Q: How does a small helical binder hold on to a surface where tyrosine rings and a proline lie among arginines? The rings call for close packing, while the charges need water or polar partners. The site belongs to a bacterial PadR family transcriptional regulator.

The target is: MDAERRADPDGLLPLTPVALNILLSLADEERHGYGIGVEVRERTGGKMRLGPGTLYGSLKRMVDGGLVEESEGPVEEETDDGRGGYDAGRRRYYRLSGFGERVLAAELERLDGVMRTAQAKGYFPSRRGASSPGEA

The starting binder is: MKEMVDKLLSMMRDPKVTNKEVMAMLRRVVKQFGTDPAFEKYLDDIMPLMHKRGIDPKLLAELLEEAKKAHQ

In silico complex, binder last:
Amino acid sequence: MDAERRADPDGLLPLTPVALNILLSLADEERHGYGIGVEVRERTGGKMRLGPGTLYGSLKRMVDGGLVEESEGPVEEETDDGRGGYDAGRRRYYRLSGFGERVLAAELERLDGVMRTAQAKGYFPSRRGASSPGEA
Amino acid sequence: MKEMVDKLLSMMRDPKVTNKEVMAMLRRVVKQFGTDPAFEKYLDDIMPLMHKRGIDPKLLAELLEEAKKAHQ
């Protein structure tokens, strides 16, 4: 995956909100796909709820694009006595790749610049104002 | 639709039902209803139960995509 070494994270920016939030969910630990969806929903206060098509479609695209890596979970073996049933218990975990970490960092820098611009123009007081603004 | 989804959910909650049987019923439900907008509300019930049984919910996303390609 390093044939060109010069893959530029900035070429993938801006990220969609879905892509950004999936990468954020993996910033501190790897997670299986269901856990990614739960983390995003909880962290966004329910505002971002990823259905299975969007979630796993986005993960496939990010794996194909080298942002996210799959890892294998435990694989349960079938028994030939027929009592185990359908074994779809293999859990696929996801983690940021090194490139994915760089893309996330670049996007966060871009967003920090947007926030600084908004602040300079007086349009983003509410995040800091929750604790600071006095009333006249 | 409600009748078949309720049967699927009941099977998913029953430890005597095998994952093979659950998946067979899930495939039938998604094949018949997977492109119907009314089905989307049931995904919030199906996903956690698949996870609890150790069935990768990615399989549901694949079934939904197959249903869209078949377009019924």

A: The binder's second helix rests on target Tyr86, its third on target His32, Tyr34, Arg49 and Pro52, and its fourth mainly on target Pro52 and Tyr56. All structures and binding effects here are computed, not measured. Each step is compared with the baseline, the best design so far.

Q: Binder Leu43, in the third helix, lies against target Pro52. What does Leu43Glu do?

A: Predicted affinity is higher, and this becomes the baseline. Glu43 still touches the proline. Its methylene groups may preserve the packing while its carboxylate faces water.

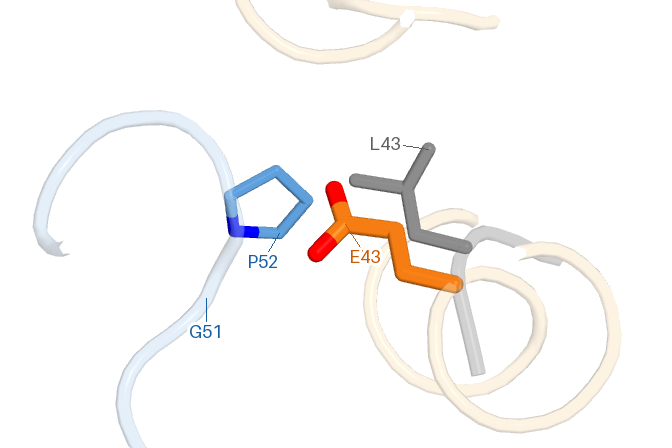
Leu43Glu beside target Gly51 and Pro52, with the old side chain gray, the new one orange and target residues blue. These views use one predicted model apiece and draw its polar contacts as dashes; the discussion ignores those that don't recur across predictions.

Q: What about Asn19Asp/Asp44Leu/Pro48Leu/Pro57Glu? In the baseline, binder Asn19 meets target Arg83, Asp44 pairs with target Arg49, Pro48 grazes target Tyr34, and Pro57 rests on target Tyr34 and Tyr56.

A: It comes out far behind in the prediction, with no reliable binding arrangement. Removing the salt bridge or pressing a charge against the tyrosines could be responsible, but the mutations cannot be separated.

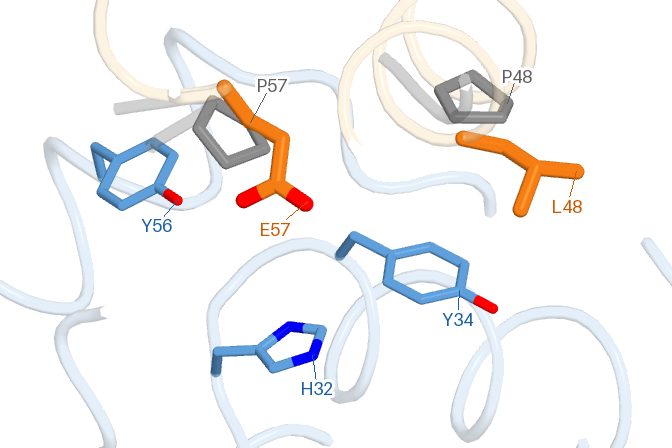
Pro57Glu and Pro48Leu with target His32, Tyr34 and Tyr56.

Q: In the binder's fourth helix, Leu60 also touches target Pro52. How does Leu60Phe fare?

A: Predicted affinity is about the same, so leucine stays. The ring covers the same proline, and binder Lys20 gains contact with target Tyr86, without evident benefit.

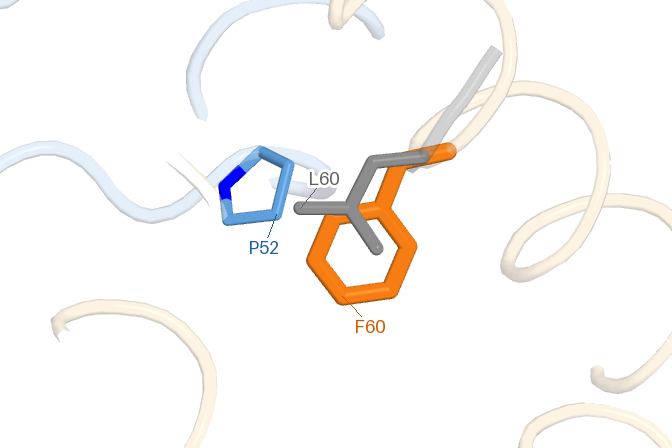
Leu60Phe next to target Pro52.

Q: Asp56, in the binder loop before that helix, brushes target Tyr56, Ala88, Arg90, Arg91 and Arg92. And Asp56Val?

A: It is expected to reduce affinity, and the binder's placement becomes uncertain. A small acid probably suits these arginines better than a branched hydrocarbon does.

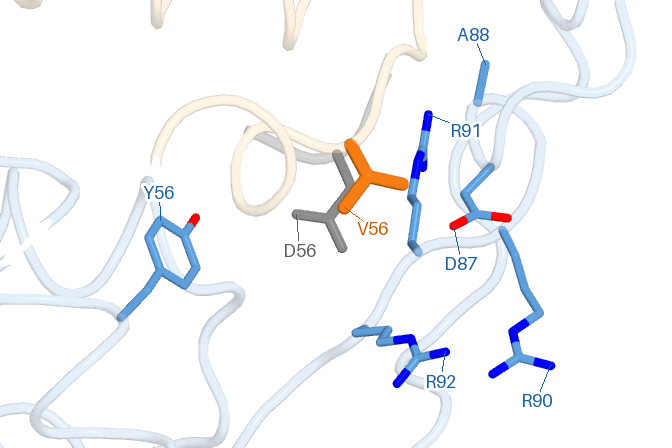
Asp56Val among target Tyr56, Arg90, Arg91 and Arg92.

Q: Back at binder Leu60, on target Pro52, what happens with Leu60Ile?

A: It comes out behind in the prediction. Isoleucine still reaches the proline, but the binder shifts and its His51 loses a backbone hydrogen bond with target Arg91. Branching close to the backbone may fit this helix position poorly.

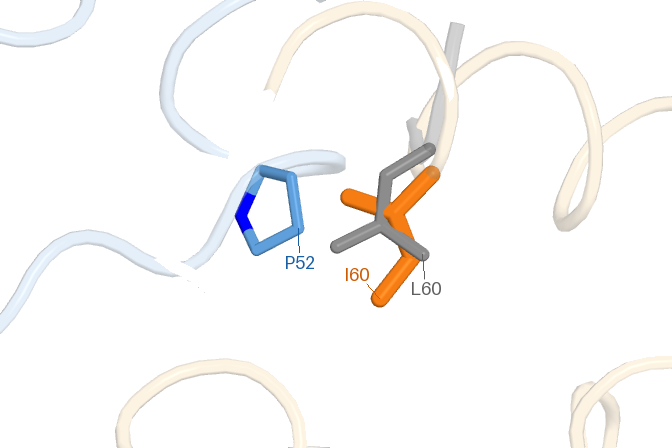
Leu60Ile beside target Pro52.

Q: Met47, in the binder's third helix, lies against target Tyr34 and Pro52. What does Met47Tyr give?

A: Predicted affinity is much lower, and no dependable complex emerges. Flexible methionine can probably follow the contours of those rings where a rigid tyrosine cannot.

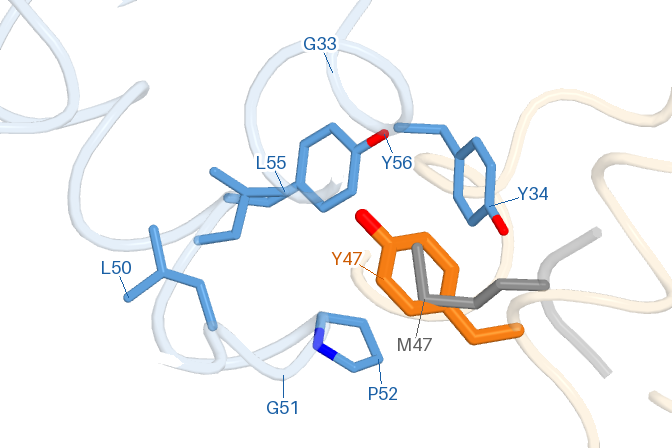
Met47Tyr with target Tyr34, Pro52, Leu55 and Tyr56.

Q: Binder Lys58, in the fourth helix, touches target Tyr56 and forms a salt bridge with target Glu70, close to target Arg92. What about Lys58Arg?

A: It comes out ahead in the prediction and is carried forward. Arg58 lies against both Tyr56 and Arg92, perhaps helped by its flat guanidinium group. Yet the salt bridge goes, the like charge remains nearby, and binder His51 loses its hold on target Arg91, so the contacts explain the gain poorly.

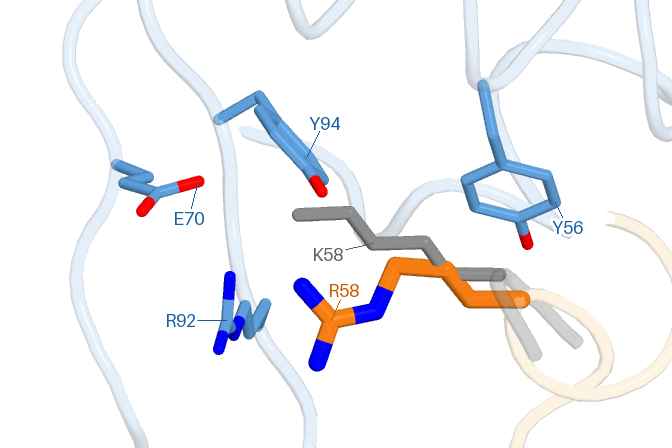
Lys58Arg among target Tyr56, Glu70, Arg92 and Tyr94.

Q: Farther along that helix, binder Leu63 has no lasting target contact. Does Leu63Ala matter?

A: The prediction is essentially level, and the baseline stands. Alanine also stays clear of the target.

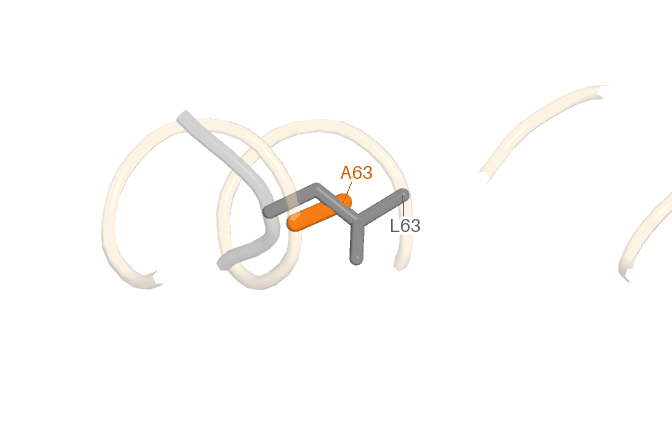
Leu63Ala, with no target residue close enough to show.

Q: And Met1Pro, at the binder's tip, where methionine has no steady partner on the target?

A: Predicted affinity hardly moves, so it is not kept at this step. Proline finds no partner either.

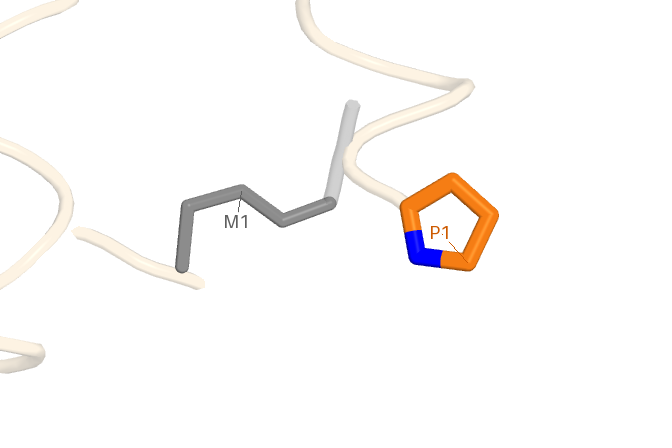
Met1Pro in superimposed binders, with no target residue nearby.

Q: How about Met1Pro/Pro48Ala/Pro57Thr/Leu60Phe? Binder Met1 is off the interface, Pro48 skims target Tyr34, Pro57 meets target Tyr34 and Tyr56, and Leu60 meets target Pro52.

A: Predicted affinity is much higher, and all four enter the baseline. Pro1, Ala48 and Phe60 behave much like their predecessors. Thr57, early in the fourth helix, keeps both tyrosine contacts and hydrogen-bonds to target Tyr56. Binder Arg58 adds a backbone hydrogen bond with that tyrosine, and binder Asp56 bonds to the backbone of target Arg92. Threonine is a plausible contributor, since Met1Pro and Leu60Phe are neutral alone, but this step does not isolate it.

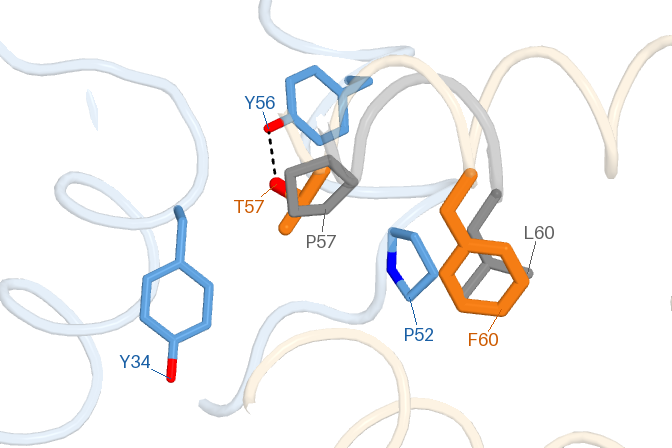
Pro57Thr and Leu60Phe with target Tyr34, Pro52 and Tyr56.

Q: What does Ala48Phe/His51Phe/Arg53Glu/Asp56Glu do to the binder's third helix and loop? Ala48 grazes target Tyr34, His51 touches that ring and hydrogen-bonds to target Arg91, Arg53 has no steady target contact, and Asp56 engages target Arg91 and Arg92.

A: It is expected to reduce affinity sharply, and the binder has no trustworthy placement. Added bulk, lost histidine bonding and altered charge are all possible causes.

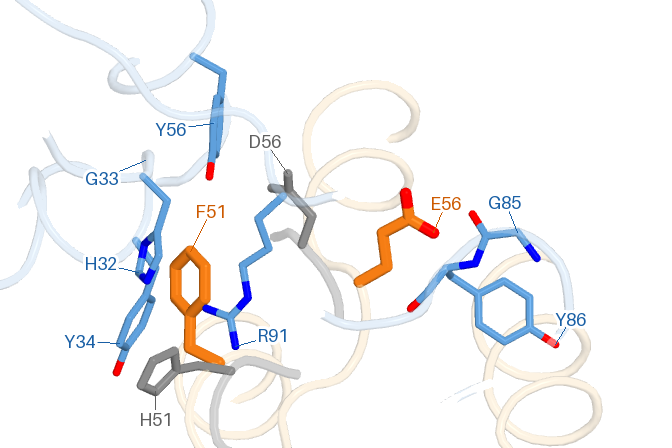
His51Phe and Asp56Glu with target His32, Tyr34, Tyr56 and Arg91.

Q: Glu21, in the binder's second helix, makes no regular contact with the target. What about Glu21Tyr?

A: It ties with the baseline in the prediction and is left out. The ring gains no lasting contact, which probably explains the tie.

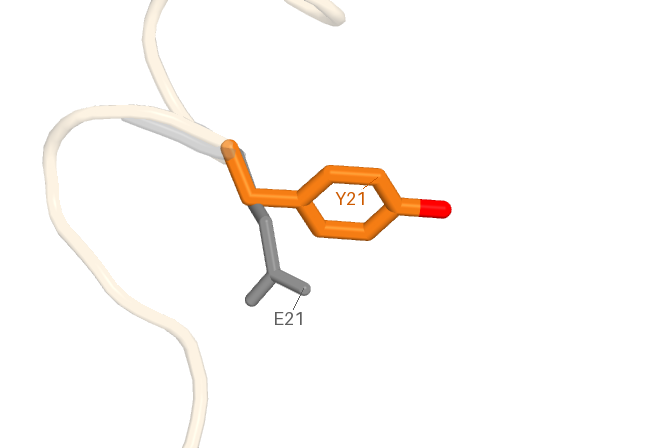
Glu21Tyr in superimposed binders, with no target residue in range.

Q: Gly54, in the binder loop, only brushes target Arg91. How does Gly54Tyr compare?

A: It falls far behind in the prediction. Tyrosine settles against Arg91 and binder His51 reaches target His32, but binder Asp56 loses its packing with target Arg91 and its bond to target Arg92. The loop may need glycine's small size or backbone freedom.

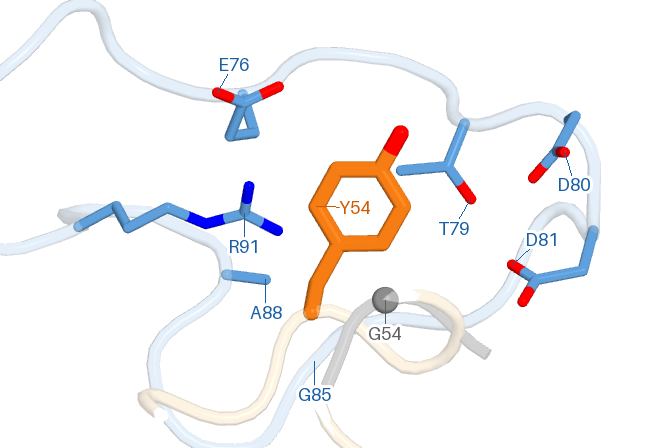
Gly54Tyr near target Asp80, Asp81, Ala88 and Arg91.

Q: And Met47Glu/Ala48Thr/His51Met/Phe60Tyr? Binder Met47 spans target Tyr34 and Pro52, Ala48 skims that tyrosine, His51 engages it and target Arg91, and Phe60 covers the proline.

A: Predicted affinity is far lower. Thr48 hydrogen-bonds to target Tyr34, Met51 touches target His32, Tyr34 and Arg91, and Tyr60 stays on target Pro52. However, Glu47 keeps only the tyrosine, the histidine's hydrogen bond disappears, and binder Thr57 loses packing with target Tyr56. A charge in methionine's place may be costly, though no single mutation can be blamed.

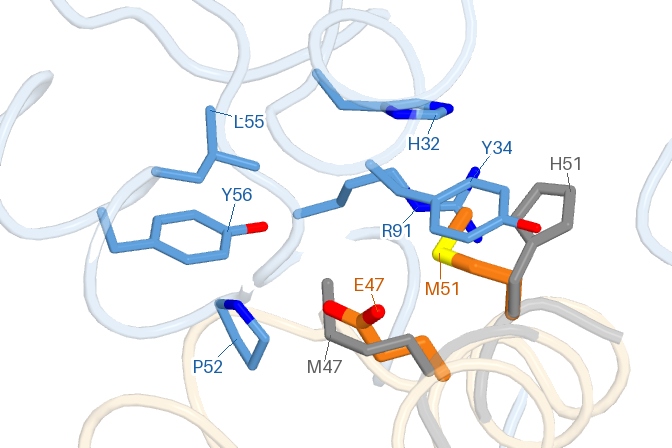
His51Met and Met47Glu with target His32, Tyr34, Pro52 and Arg91.

Q: Binder Thr57 touches target Tyr34 and Tyr56, hydrogen-bonding to the latter. What does Thr57Val show?

A: Predicted affinity is lower, so threonine stays. Valine has nearly the same shape and touches both rings, but lacks the hydrogen bond. Binder Arg58 also loses its backbone bond with target Tyr56, binder Asp56 loses packing with target Arg91, and binder Arg53 nears the like charge of target Arg83. This suggests that the hydroxyl helps organize its neighbours.

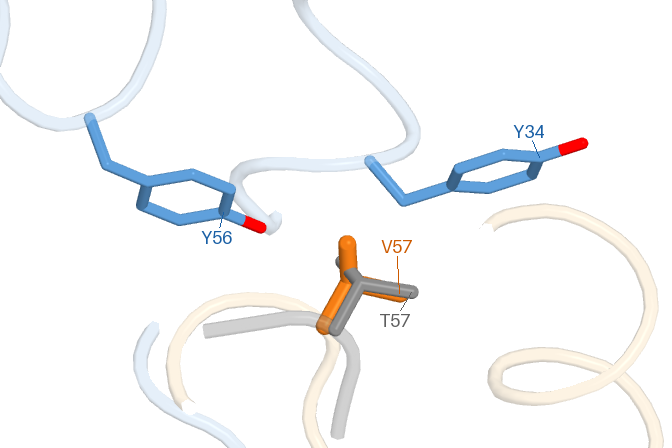
Thr57Val beside target Tyr34 and Tyr56.

Q: What about Lys20Phe/Met23Ile/Ile55Val/Ala61Leu? Binder Lys20 and Met23, in the second helix, rest on target Tyr86, which the binder's loop residue Ile55 grazes. Binder Ala61, in the fourth helix, meets target Pro52 and Tyr56.

A: The set comes out far behind in the prediction, without a credible docked structure. Leucine may overfill alanine's space, or packing around Tyr86 may suffer.

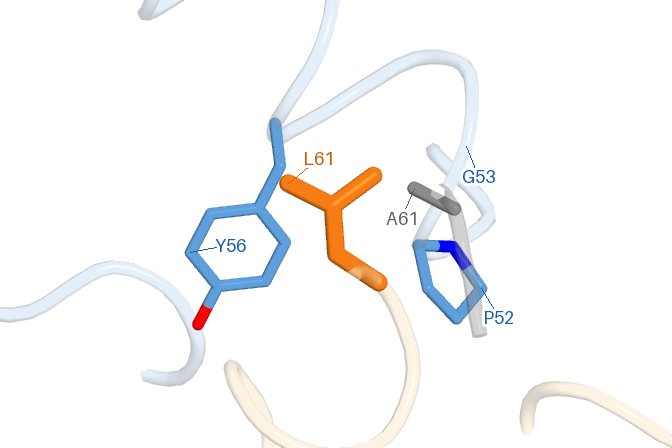
Ala61Leu with target Pro52, Gly53 and Tyr56.

Q: Arg53 ends the binder's third helix and has no persistent target contact. What does Arg53Glu do alone?

A: It is expected to reduce affinity. Glu53 makes no steady contact either, but the binder shifts. Its His51 gains contact with target His32 and loses the hydrogen bond to target Arg91, while its Asp56 lets go of target Arg91 and Arg92. The charge reversal may act indirectly by disturbing the adjoining loop.

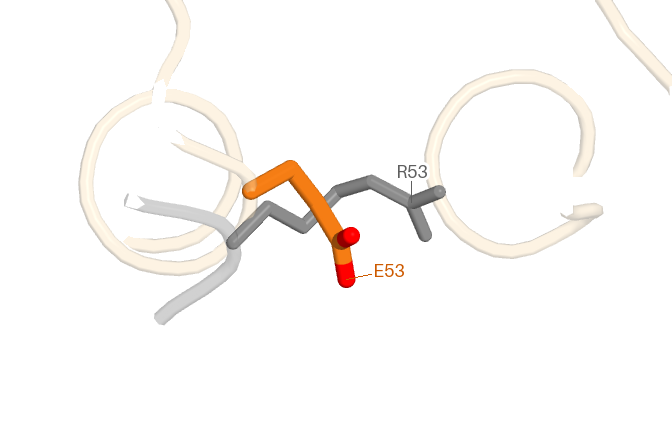
Arg53Glu, with no target residue near enough to draw.

Q: Which design is best overall?

A: The one carrying Met1Pro/Leu43Glu/Pro48Ala/Pro57Thr/Lys58Arg/Leu60Phe. Its predicted affinity is far higher than the starting binder's, and its interface is modelled with confidence.

Its sequence is: PKEMVDKLLSMMRDPKVTNKEVMAMLRRVVKQFGTDPAFEKYEDDIMALMHKRGIDTRLFAELLEEAKKAHQ

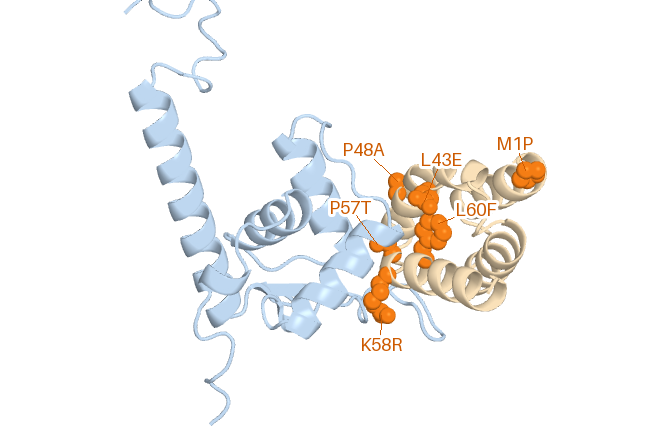
The whole final complex, with the target pale blue, the binder pale orange and side chains that differ from the start as orange spheres.

Q: So what does this target want from a binder?

A: The predictions favor snug packing over target Tyr34, Pro52 and Tyr56. On the binder, that means flexible methionine at 47, threonine with its hydroxyl at 57, leucine or phenylalanine at 60, and probably a small residue at 61, with Leu64 also meeting the proline. They prefer glutamate to leucine at 43 and arginine to lysine at 58.

Around that centre, the favored design pairs binder Asp44 with target Arg49, binder His51 with target Arg91, and binder Asp56 with the backbone of target Arg92. Binder Asn19, Lys20 and Met23 cover target Tyr86. Of these surrounding residues, only Asp56 is tested alone.

The predictions argue against tyrosine at binder position 47 or 54, valine at 56 or 57, isoleucine at 60 and charge reversal at 53. A new contact is not expected to help if it costs the hydrogen bonds around the binder loop.